Editing a minibinder against an acetyltransferase

The target is an acetyltransferase, an enzyme that transfers acetyl groups to other molecules. Its site is a helical surface where alanines and other nonpolar residues lie among charged side chains.

Target sequence: MIVDRLDADRFARCGAGLADLLADTVNGGASVGFLAPLDRAEALAWWEERAAETAAGRLAVWAAYDGGRVLGTVSLAFPAKANSRHRAELVKLMVHRDARGRGLGRRLLTTAEGAAAEAGVTLLHLDTETGSPAEHLYRSAGWTAVGAIPDYAASPDGRLRPTTIYYKHIPATALTR

Starting binder, 63 residues: NEEEEEERLIEEVREALAKGDPEEARKLVAEATNPEVFAKAFRLLLAYRRRRRRRRRRRRRRQ

This is the structural model for those sequences.
Amino acid sequence: MIVDRLDADRFARCGAGLADLLADTVNGGASVGFLAPLDRAEALAWWEERAAETAAGRLAVWAAYDGGRVLGTVSLAFPAKANSRHRAELVKLMVHRDARGRGLGRRLLTTAEGAAAEAGVTLLHLDTETGSPAEHLYRSAGWTAVGAIPDYAASPDGRLRPTTIYYKHIPATALTR
Amino acid sequence: NEEEEEERLIEEVREALAKGDPEEARKLVAEATNPEVFAKAFRLLLAYRRRRRRRRRRRRRRQ
């Protein structure tokens, strides 16, 4: 199993797997910004925009794959504001149901954290559905819960659910040394 | 045969993009069952979207 940062060529190679992973994740009930059902073409349209954001330098995307199948993904979103270049948002951490329980979520998270540090980021933040299994991963990885916002987003079935915000300080890298 | 079907799908995607219809092209790409055909077709769609973004940026800068 390989974890790669996606460029334009890898986006194309992983496109089917990325679309299938997103559709499966949403249709399985995970709150990642979509209502169910999500079909393959809709998922593909979303990844097209992510490829453009990546090319523009506003997003970094990793995919974990085995052969032609994408088993997981994670992204970092980099703010455009001049006063916010020190922080990034971790988004769309997804692990295919067939790949759960094998440490892939932690591997993807650690990969993104390391890349953020290399990019000079000192503050990471994310939000996740309150009560979701992902909260255990983030807490065990040293992320700090800020608090929950009620009715923040609808789950795929349309019901409003609370979201918990987390942050993590990344020690300053000694790049000036 | 399988090779002829692949060439037909790729050509249909090219035709949709030539008409300026990326929505039709995307539906065709999403129907591909062979991963290599999917990737080839998706590359065409990504390249089309990238060219459209460059043209819009150039027009804005000149204005």
């Amino acid at each position: 199993m390989i974890v790669d940062r996606l460029d334009a060529d890898r986006f194309a190679r992983c496109g089917a797997g990325l679309a299938d992973l997103l559709a499966d994740t949403v249709n399985g009930g995970a709150s990642v910004g979509f209502l169910a059902p999500l079909d393959r073409a809709e998922a593909l349209a979303w990844w097209e925009e992510r490829a453009a954001e990546t090319a523009a330098g506003r997003l970094a995307v990793w995919a974990a794959y085995d052969g032609g199948r994408v088993l997981g993904t994670v992204s970092l979103a980099f703010p455009a504001k001049a006063n916010s270049r020190h922080r990034a948002e971790l988004v769309k951490l997804m692990v295919h149901r067939d790949a759960r329980g094998r440490g892939l979520g932690r591997r993807l998270l650690t990969t993104a954290e390391g890349a953020a540090a290399e990019a000079g980021v000192t503050l990471l933040h994310l939000d996740t559905e309150t009560g979701s299994p992902a909260e255990h991963l983030y807490r065990s990885a040293g992320w700090t819960a800020v608090g929950a916002i009620p009715d923040y987003a609808a789950s795929p079935d349309g019901r409003l659910r609370p979201t918990t915000i987390y942050y993590k300080h990344i020690p300053a890298t000694a790049l000036t040394r | 045969n399988e090779e002829e079907e692949e060439e037909r799908l790729i050509e249909e995607v090219r035709e949709a993009l030539a008409k300026g219809d990326p929505e039709e092209a995307r539906k065709l790409v999403a129907e591909a069952t062979n991963p290599e055909v999917f990737a080839k077709a998706f590359r065409l769609l990504l390249a089309y979207r990238r060219r459209r973004r460059r043209r819009r940026r150039r027009r804005r800068r000149r204005q």

The binder meets the site mainly through its second and third helices, and each step is compared with the current lead, the best design so far. All structures and outcomes here are computed, not measured.

The first step, p.Arg53Glu, may leave the binder as potent as before, by prediction. Arg53, in the third helix, forms a salt bridge with target Glu49 and touches target Ala52. Glutamate makes no lasting contact, so that bridge appears dispensable. The starting design remains the lead.

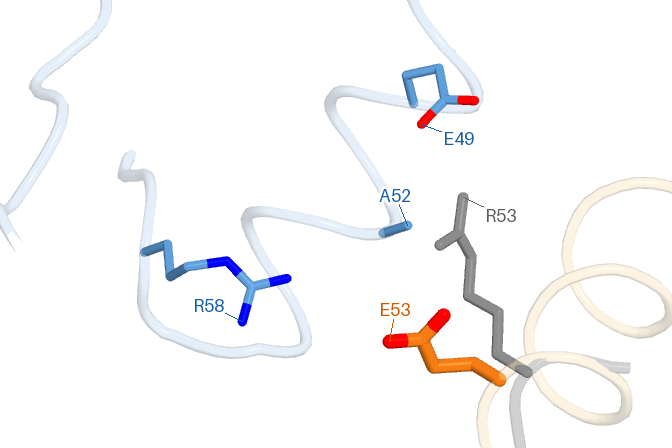
The p.Arg53Glu edit, old side chain in gray and new in orange, with target Glu49, Ala52 and Arg58 in blue. Throughout, dashed lines are the polar contacts of just the one model drawn; a bond that most other predictions lack is treated as absent in the text.

Following p.Phe38Leu + p.Arg43Asn + p.Arg53Thr, predicted binding is reduced. Phe38, in the third helix, lies against target Gly15, Ala16, Arg40 and Leu44, whereas the smaller leucine reaches only Ala16 and Arg40. The salt bridges to target Asp9 and Glu49 disappear, and binder Arg26 loses target Leu44. No single edit can be blamed, and all are dropped.

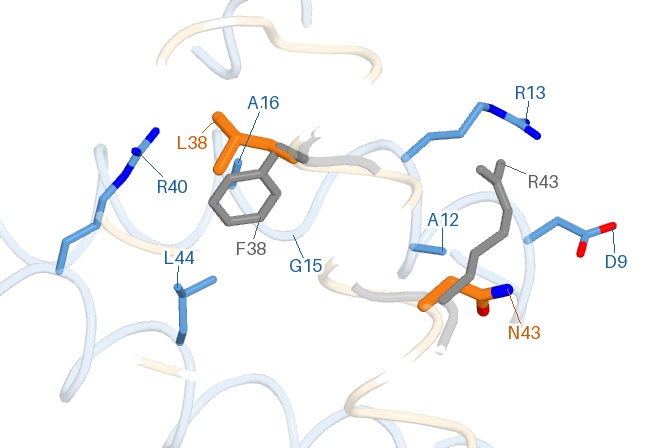
The p.Phe38Leu + p.Arg43Asn edits, with target Asp9, Gly15, Ala16, Arg40 and Leu44.

Probably, p.Arg43Asp leaves the modelled binder holding the target less tightly. Aspartate still touches target Ala12 from the third helix, but replaces the salt bridge to target Asp9 with a potentially repulsive negative charge. New contacts from binder Phe42 and Leu46 to target Phe11 do not compensate, and the lead stands.

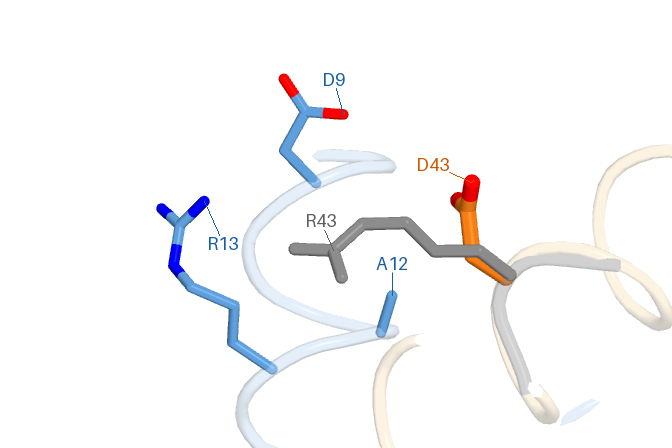
The p.Arg43Asp edit, with target Asp9, Ala12 and Arg13.

With p.Arg53Gln in place, the binder is expected to bind as before. Glutamine gives up the bridge to target Glu49 and only grazes target Ala52, while binder Arg49 gains contact with target Glu48. Position 53 again looks tolerant, and the edit is not kept.

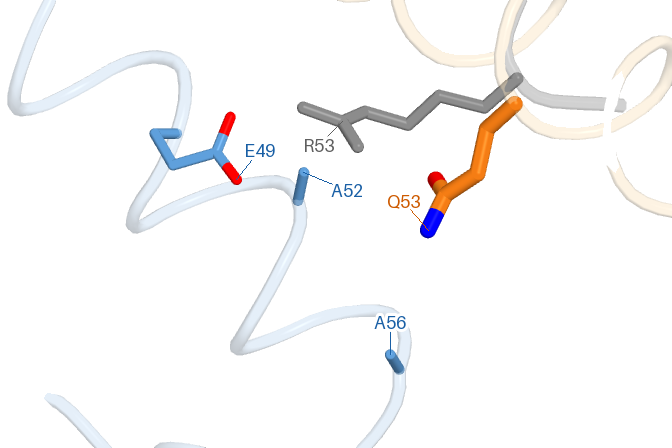
The p.Arg53Gln edit, with target Glu49, Ala52 and Ala56.

Introduced into this binder, p.Arg43Ala is a neutral change for predicted binding. Alanine loses the bridge to target Asp9 and scarcely reaches target Ala12, while binder Phe42 and Leu46 again pick up target Phe11. Since the bridge can go, aspartate's cost more likely comes from its charge or its poor fit in a helix. The lead keeps Arg43.

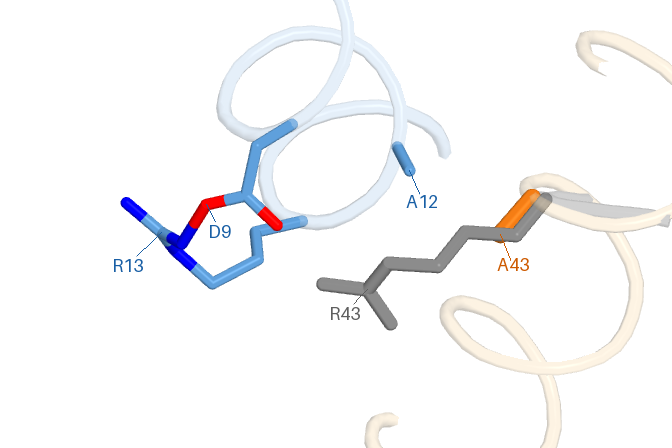
The p.Arg43Ala edit, with target Asp9, Ala12 and Arg13.

Relative to the current lead, p.Asn1Ser gives an equivalent binder in the model. Neither polar residue at this end of the chain makes steady contact with the target, and the lead is unchanged.

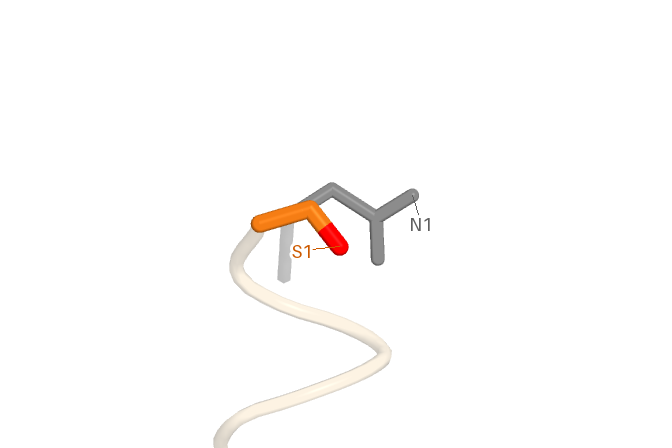
The p.Asn1Ser edit, with no target residue near enough to draw.

The p.Val29Ile edit may render the binder more potent, according to the prediction. Both side chains meet target Leu44 from the second helix, and isoleucine's extra carbon plausibly fills this hydrophobic contact better. Binder Phe42 gains target Phe11, and Arg49 takes over from Arg26 in nestling against target Glu48. This variant becomes the current lead.

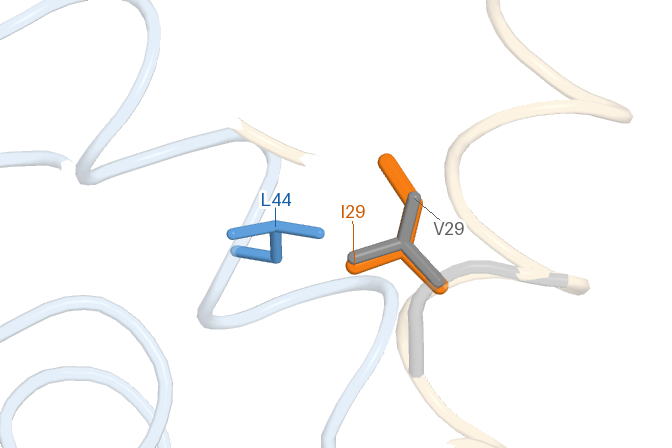
The p.Val29Ile edit, with target Leu44.

Following p.Lys27Trp + p.Ala30Glu + p.Leu46Tyr, predicted binding is greatly reduced. In the lead, Lys27 skims target Ala41, Ala30 sits against target Arg40 and Ala41 with a backbone hydrogen bond to Arg40, and Leu46 touches target Glu48. All the replacements are larger and could crowd the interface, but the variant cannot be placed reliably, so the cause stays open. It is discarded.

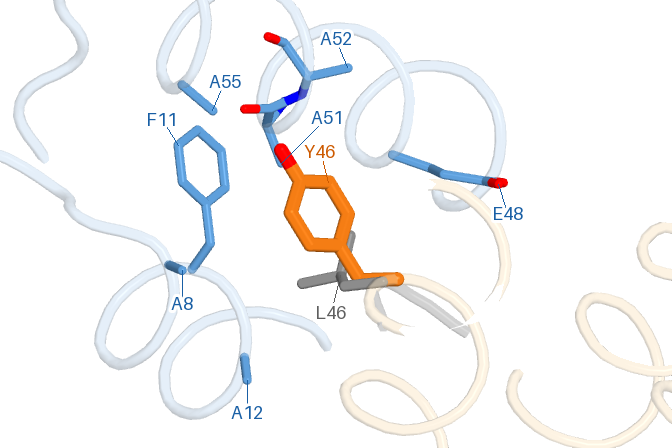
The p.Leu46Tyr edit, with the variant laid onto the earlier design's pose, near target Phe11, Ala12, Glu48 and Ala51.

Probably, p.Ala41Gly + p.Arg49His + p.Arg53Glu tightens modelled binding. Binder position 41 makes no steady target contact either way. In the third helix, Arg49 bridges to target Glu48 and Glu49, whereas histidine rests against Glu48 and hydrogen bonds to it. Glu53 removes a positive charge that in this lead sits near target Arg58. Binder Leu45 gains target Leu44, while Leu46 loses target Glu48. Glu53 alone was neutral in the starting design, and no edit can take sole credit here. All three are carried forward.

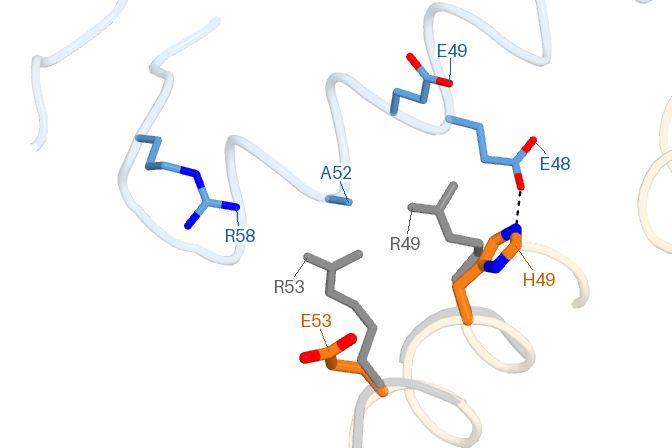
The p.Arg49His + p.Arg53Glu edits, with target Glu48, Glu49, Ala52 and Arg58.

With p.Phe38Met in place, the binder is expected to bind far more loosely. The ring of Phe38 covers target Gly15, Ala16, Arg40 and Leu44, while the methionine variant has no dependable placement. Glycine and alanine leave a shallow surface that may suit a flat, rigid ring better than a flexible chain. Phe38 stays.

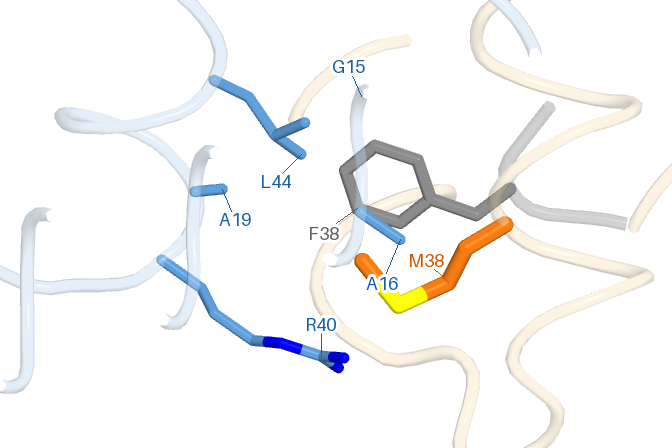
The p.Phe38Met edit, with target Gly15, Ala16, Ala19, Arg40 and Leu44.

Introduced into the current lead, p.Glu2Gln is neutral for computed binding. It removes a charge from the first helix, where neither residue holds any contact with the target. The edit is not kept.

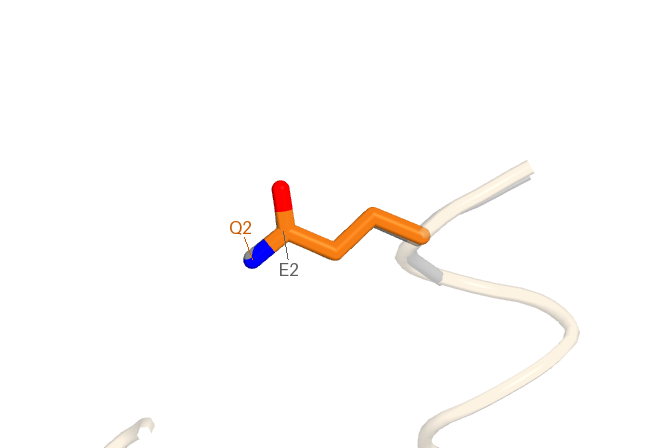
The p.Glu2Gln edit, with no target residue near enough to draw.

Relative to the current lead, p.Lys27Leu makes a poorer predicted binder. Lysine and leucine both just brush target Ala41 from the second helix, so the contacts do not explain the loss. Lys27 stays.

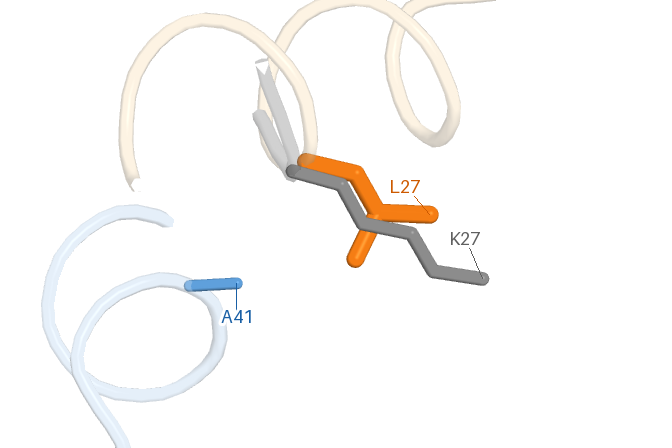
The p.Lys27Leu edit, with target Ala41.

The p.Leu45Glu edit may render the binder far less potent, by prediction. Leu45, in the third helix, rests against target Leu44 and Glu48, and with glutamate no trustworthy arrangement emerges. A carboxylate is probably unwelcome between a hydrophobic side chain and another acid. The lead stands.

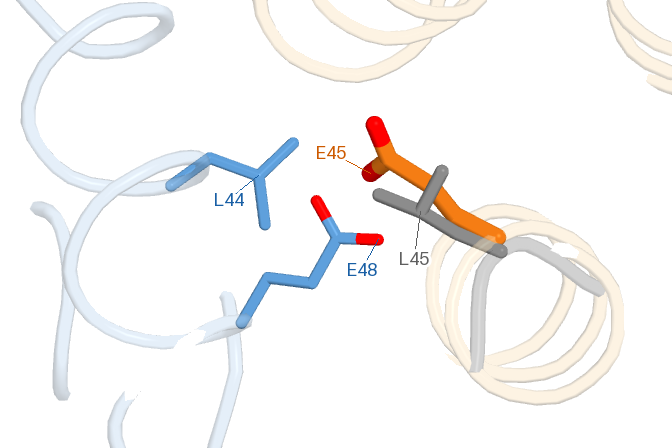
The p.Leu45Glu edit, with target Leu44 and Glu48.

Following p.Arg26Gln, predicted binding is essentially unaltered. Glutamine keeps this second-helix position against target Leu44 and Ala45 and trades the salt bridge to target Glu48 for a hydrogen bond. Binder Phe42 also gains target Ala51. A long hydrogen bond donor seems sufficient, though the lead keeps Arg26.

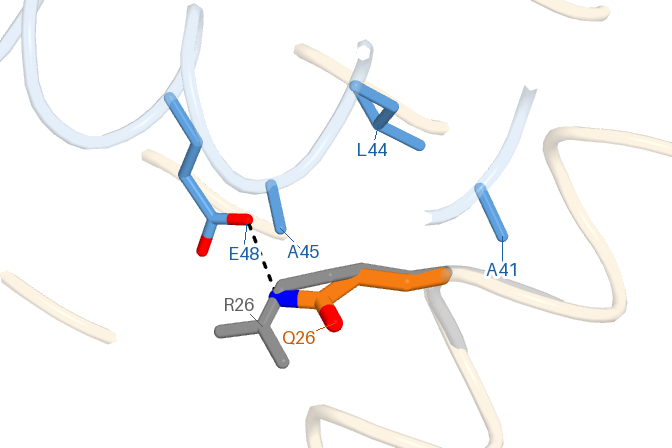
The p.Arg26Gln edit, with target Ala41, Leu44, Ala45 and Glu48.

Probably, p.Leu45Val leaves the modelled binder holding the target much less tightly. Valine keeps target Glu48 but no longer reaches target Leu44. Besides that lost hydrophobic contact, branching next to the backbone makes valine a poorer helix former, which may contribute. Leu45 stays.

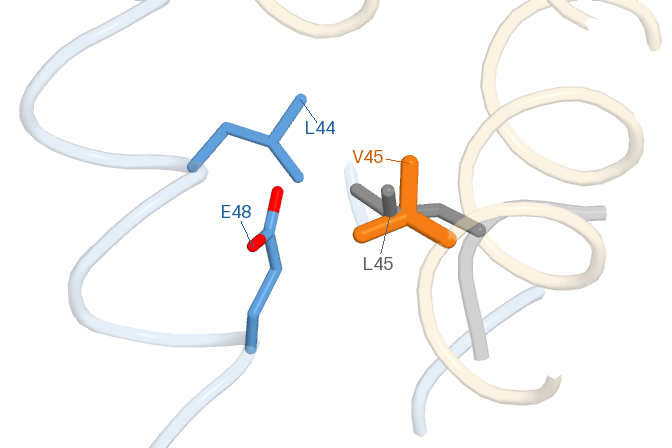
The p.Leu45Val edit, with target Leu44 and Glu48.

With p.Ala32Leu + p.Phe42Tyr + p.Leu45Ala in place, the binder is expected to bind as before. In the loop between the second and third helices, Leu32 loses alanine's backbone hydrogen bond to target Arg40. Tyr42 gives up target Phe11 and Trp47 but hydrogen bonds to the backbone of target Leu44 and Glu48. Ala45 hardly reaches the target, binder Arg26 and Ile29 lose target Leu44, and Phe38 loses target Arg40. Binder Leu46 gains target Phe11, Ala12 and Glu48.

So Leu45 can be replaced in this combination, perhaps because the new contacts compensate or because alanine suits a helix better than valine. These effects cannot be separated, and the lead is unchanged.

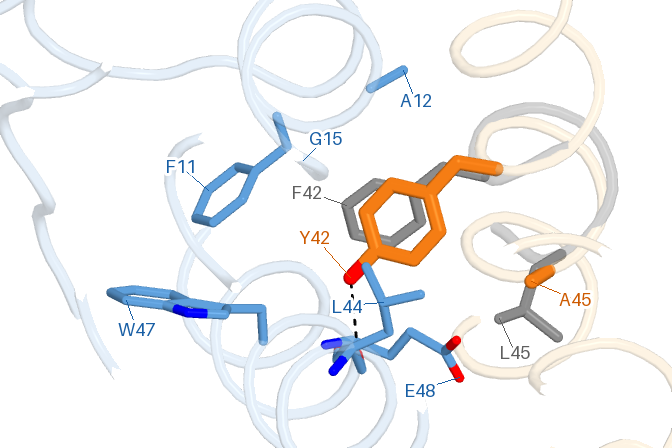
The p.Phe42Tyr + p.Leu45Ala edits, with target Phe11, Gly15, Leu44, Trp47 and Glu48.

Introduced together, p.Pro35Tyr + p.Ala39Lys + p.Leu46Arg are a large setback for predicted binding. Pro35 and Ala39, early in the third helix, only skim the target. Tyr35 reaches the backbone of target Gly17 and Gly68, Lys39 meets target Ala16, and Arg46 keeps leucine's contact with target Ala51. However, binder Phe38 loses target Gly15, Leu45 loses target Leu44, and Arg43 loses its bridge to target Asp9. The added bulk may shift the helix, and the set is dropped.

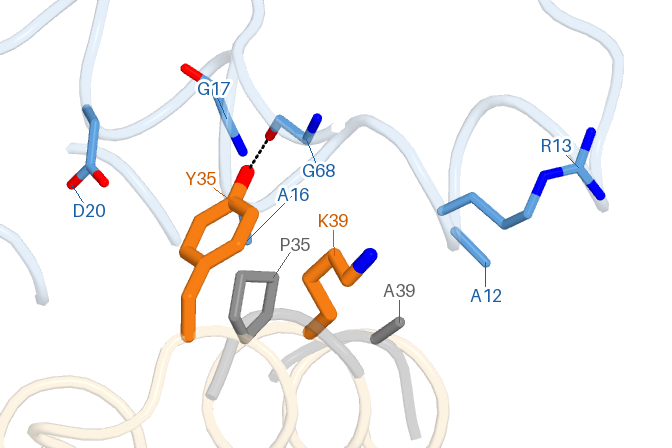
The p.Pro35Tyr + p.Ala39Lys edits, with target Ala12, Arg13, Ala16, Gly17 and Gly68.

Relative to the current lead, p.Tyr48Ser makes a better predicted binder. Neither residue at this third-helix position contacts the target steadily, yet binder Leu46 regains target Glu48 and binder Arg52 forms a salt bridge to it. The effect looks indirect, perhaps a small resettling of the helix once the ring is gone. This variant becomes the current lead.

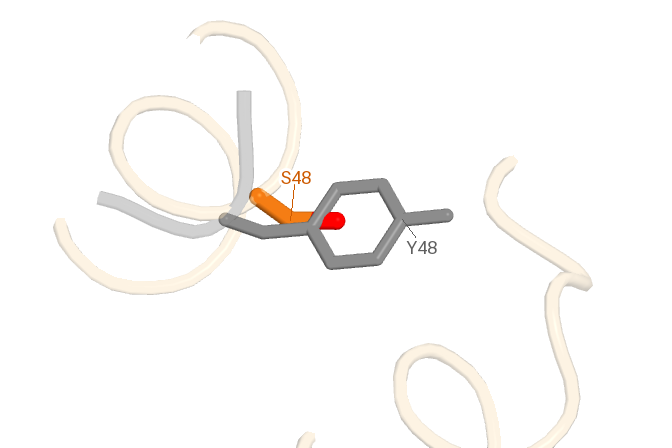
The p.Tyr48Ser edit, with no target residue near enough to draw.

The p.His49Lys edit may leave the binder equally potent, by prediction. Lysine gives up histidine's hydrogen bond to target Glu48 but still lies against it, reaches target Ala52 and bridges to target Glu49. The exchange appears even, and His49 stays.

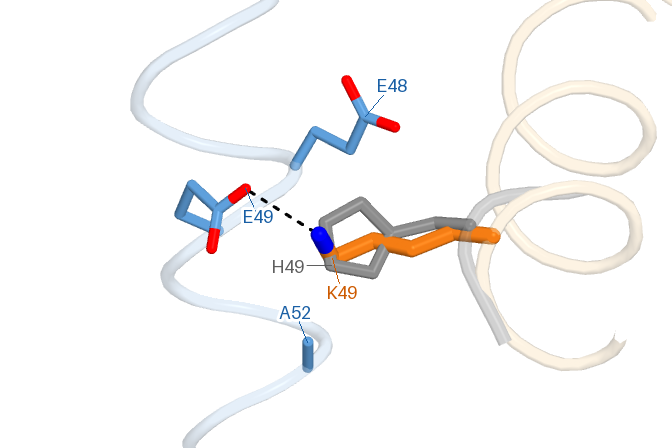
The p.His49Lys edit, with target Glu48, Glu49 and Ala52.

The best design overall carries p.Val29Ile + p.Ala41Gly + p.Tyr48Ser + p.Arg49His + p.Arg53Glu. It is predicted to bind far better than the starting design, with a confidently modelled interface.

Final sequence: NEEEEEERLIEEVREALAKGDPEEARKLIAEATNPEVFAKGFRLLLASHRRRERRRRRRRRRQ

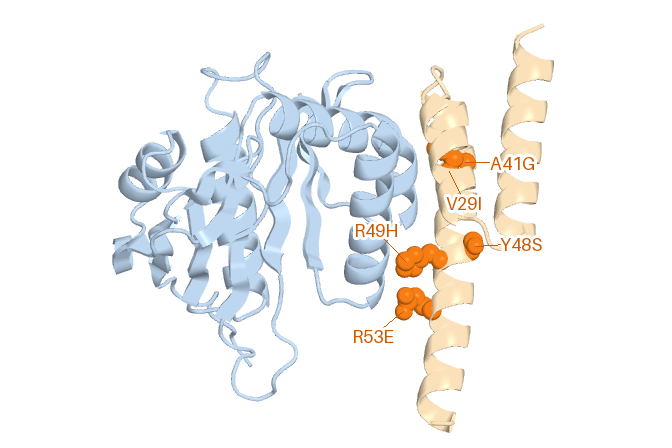
The whole final complex, target in pale blue and binder in pale orange, with side chains that differ from the start as orange spheres.

For this target, the predictions favor a nonpolar core around target Leu44, made of binder Ile29, Phe38, Phe42 and Leu45. Position 29 prefers isoleucine to valine, position 38 favors its aromatic ring, and the ring at 42 also spans target Phe11, Gly15 and Trp47. Leucine is the safest choice at 45, where alanine is tolerated in one combination. Binder Ala30 and Ala32 supply backbone hydrogen bonds to target Arg40, and Leu46 rests against target Glu48 and Ala51.

Beside that core, the predictions favor hydrogen bond donors or positive charges around the target's Glu48 and Glu49: arginine or glutamine at binder position 26, histidine or lysine at 49, and arginine at 52. Serine does better than tyrosine at binder position 48, and the salt bridges from 43 and 53 appear optional. The models disfavor aspartate at 43, glutamate or valine at 45, methionine at 38, leucine at 27, and several bulkier side chains added at once along the interface.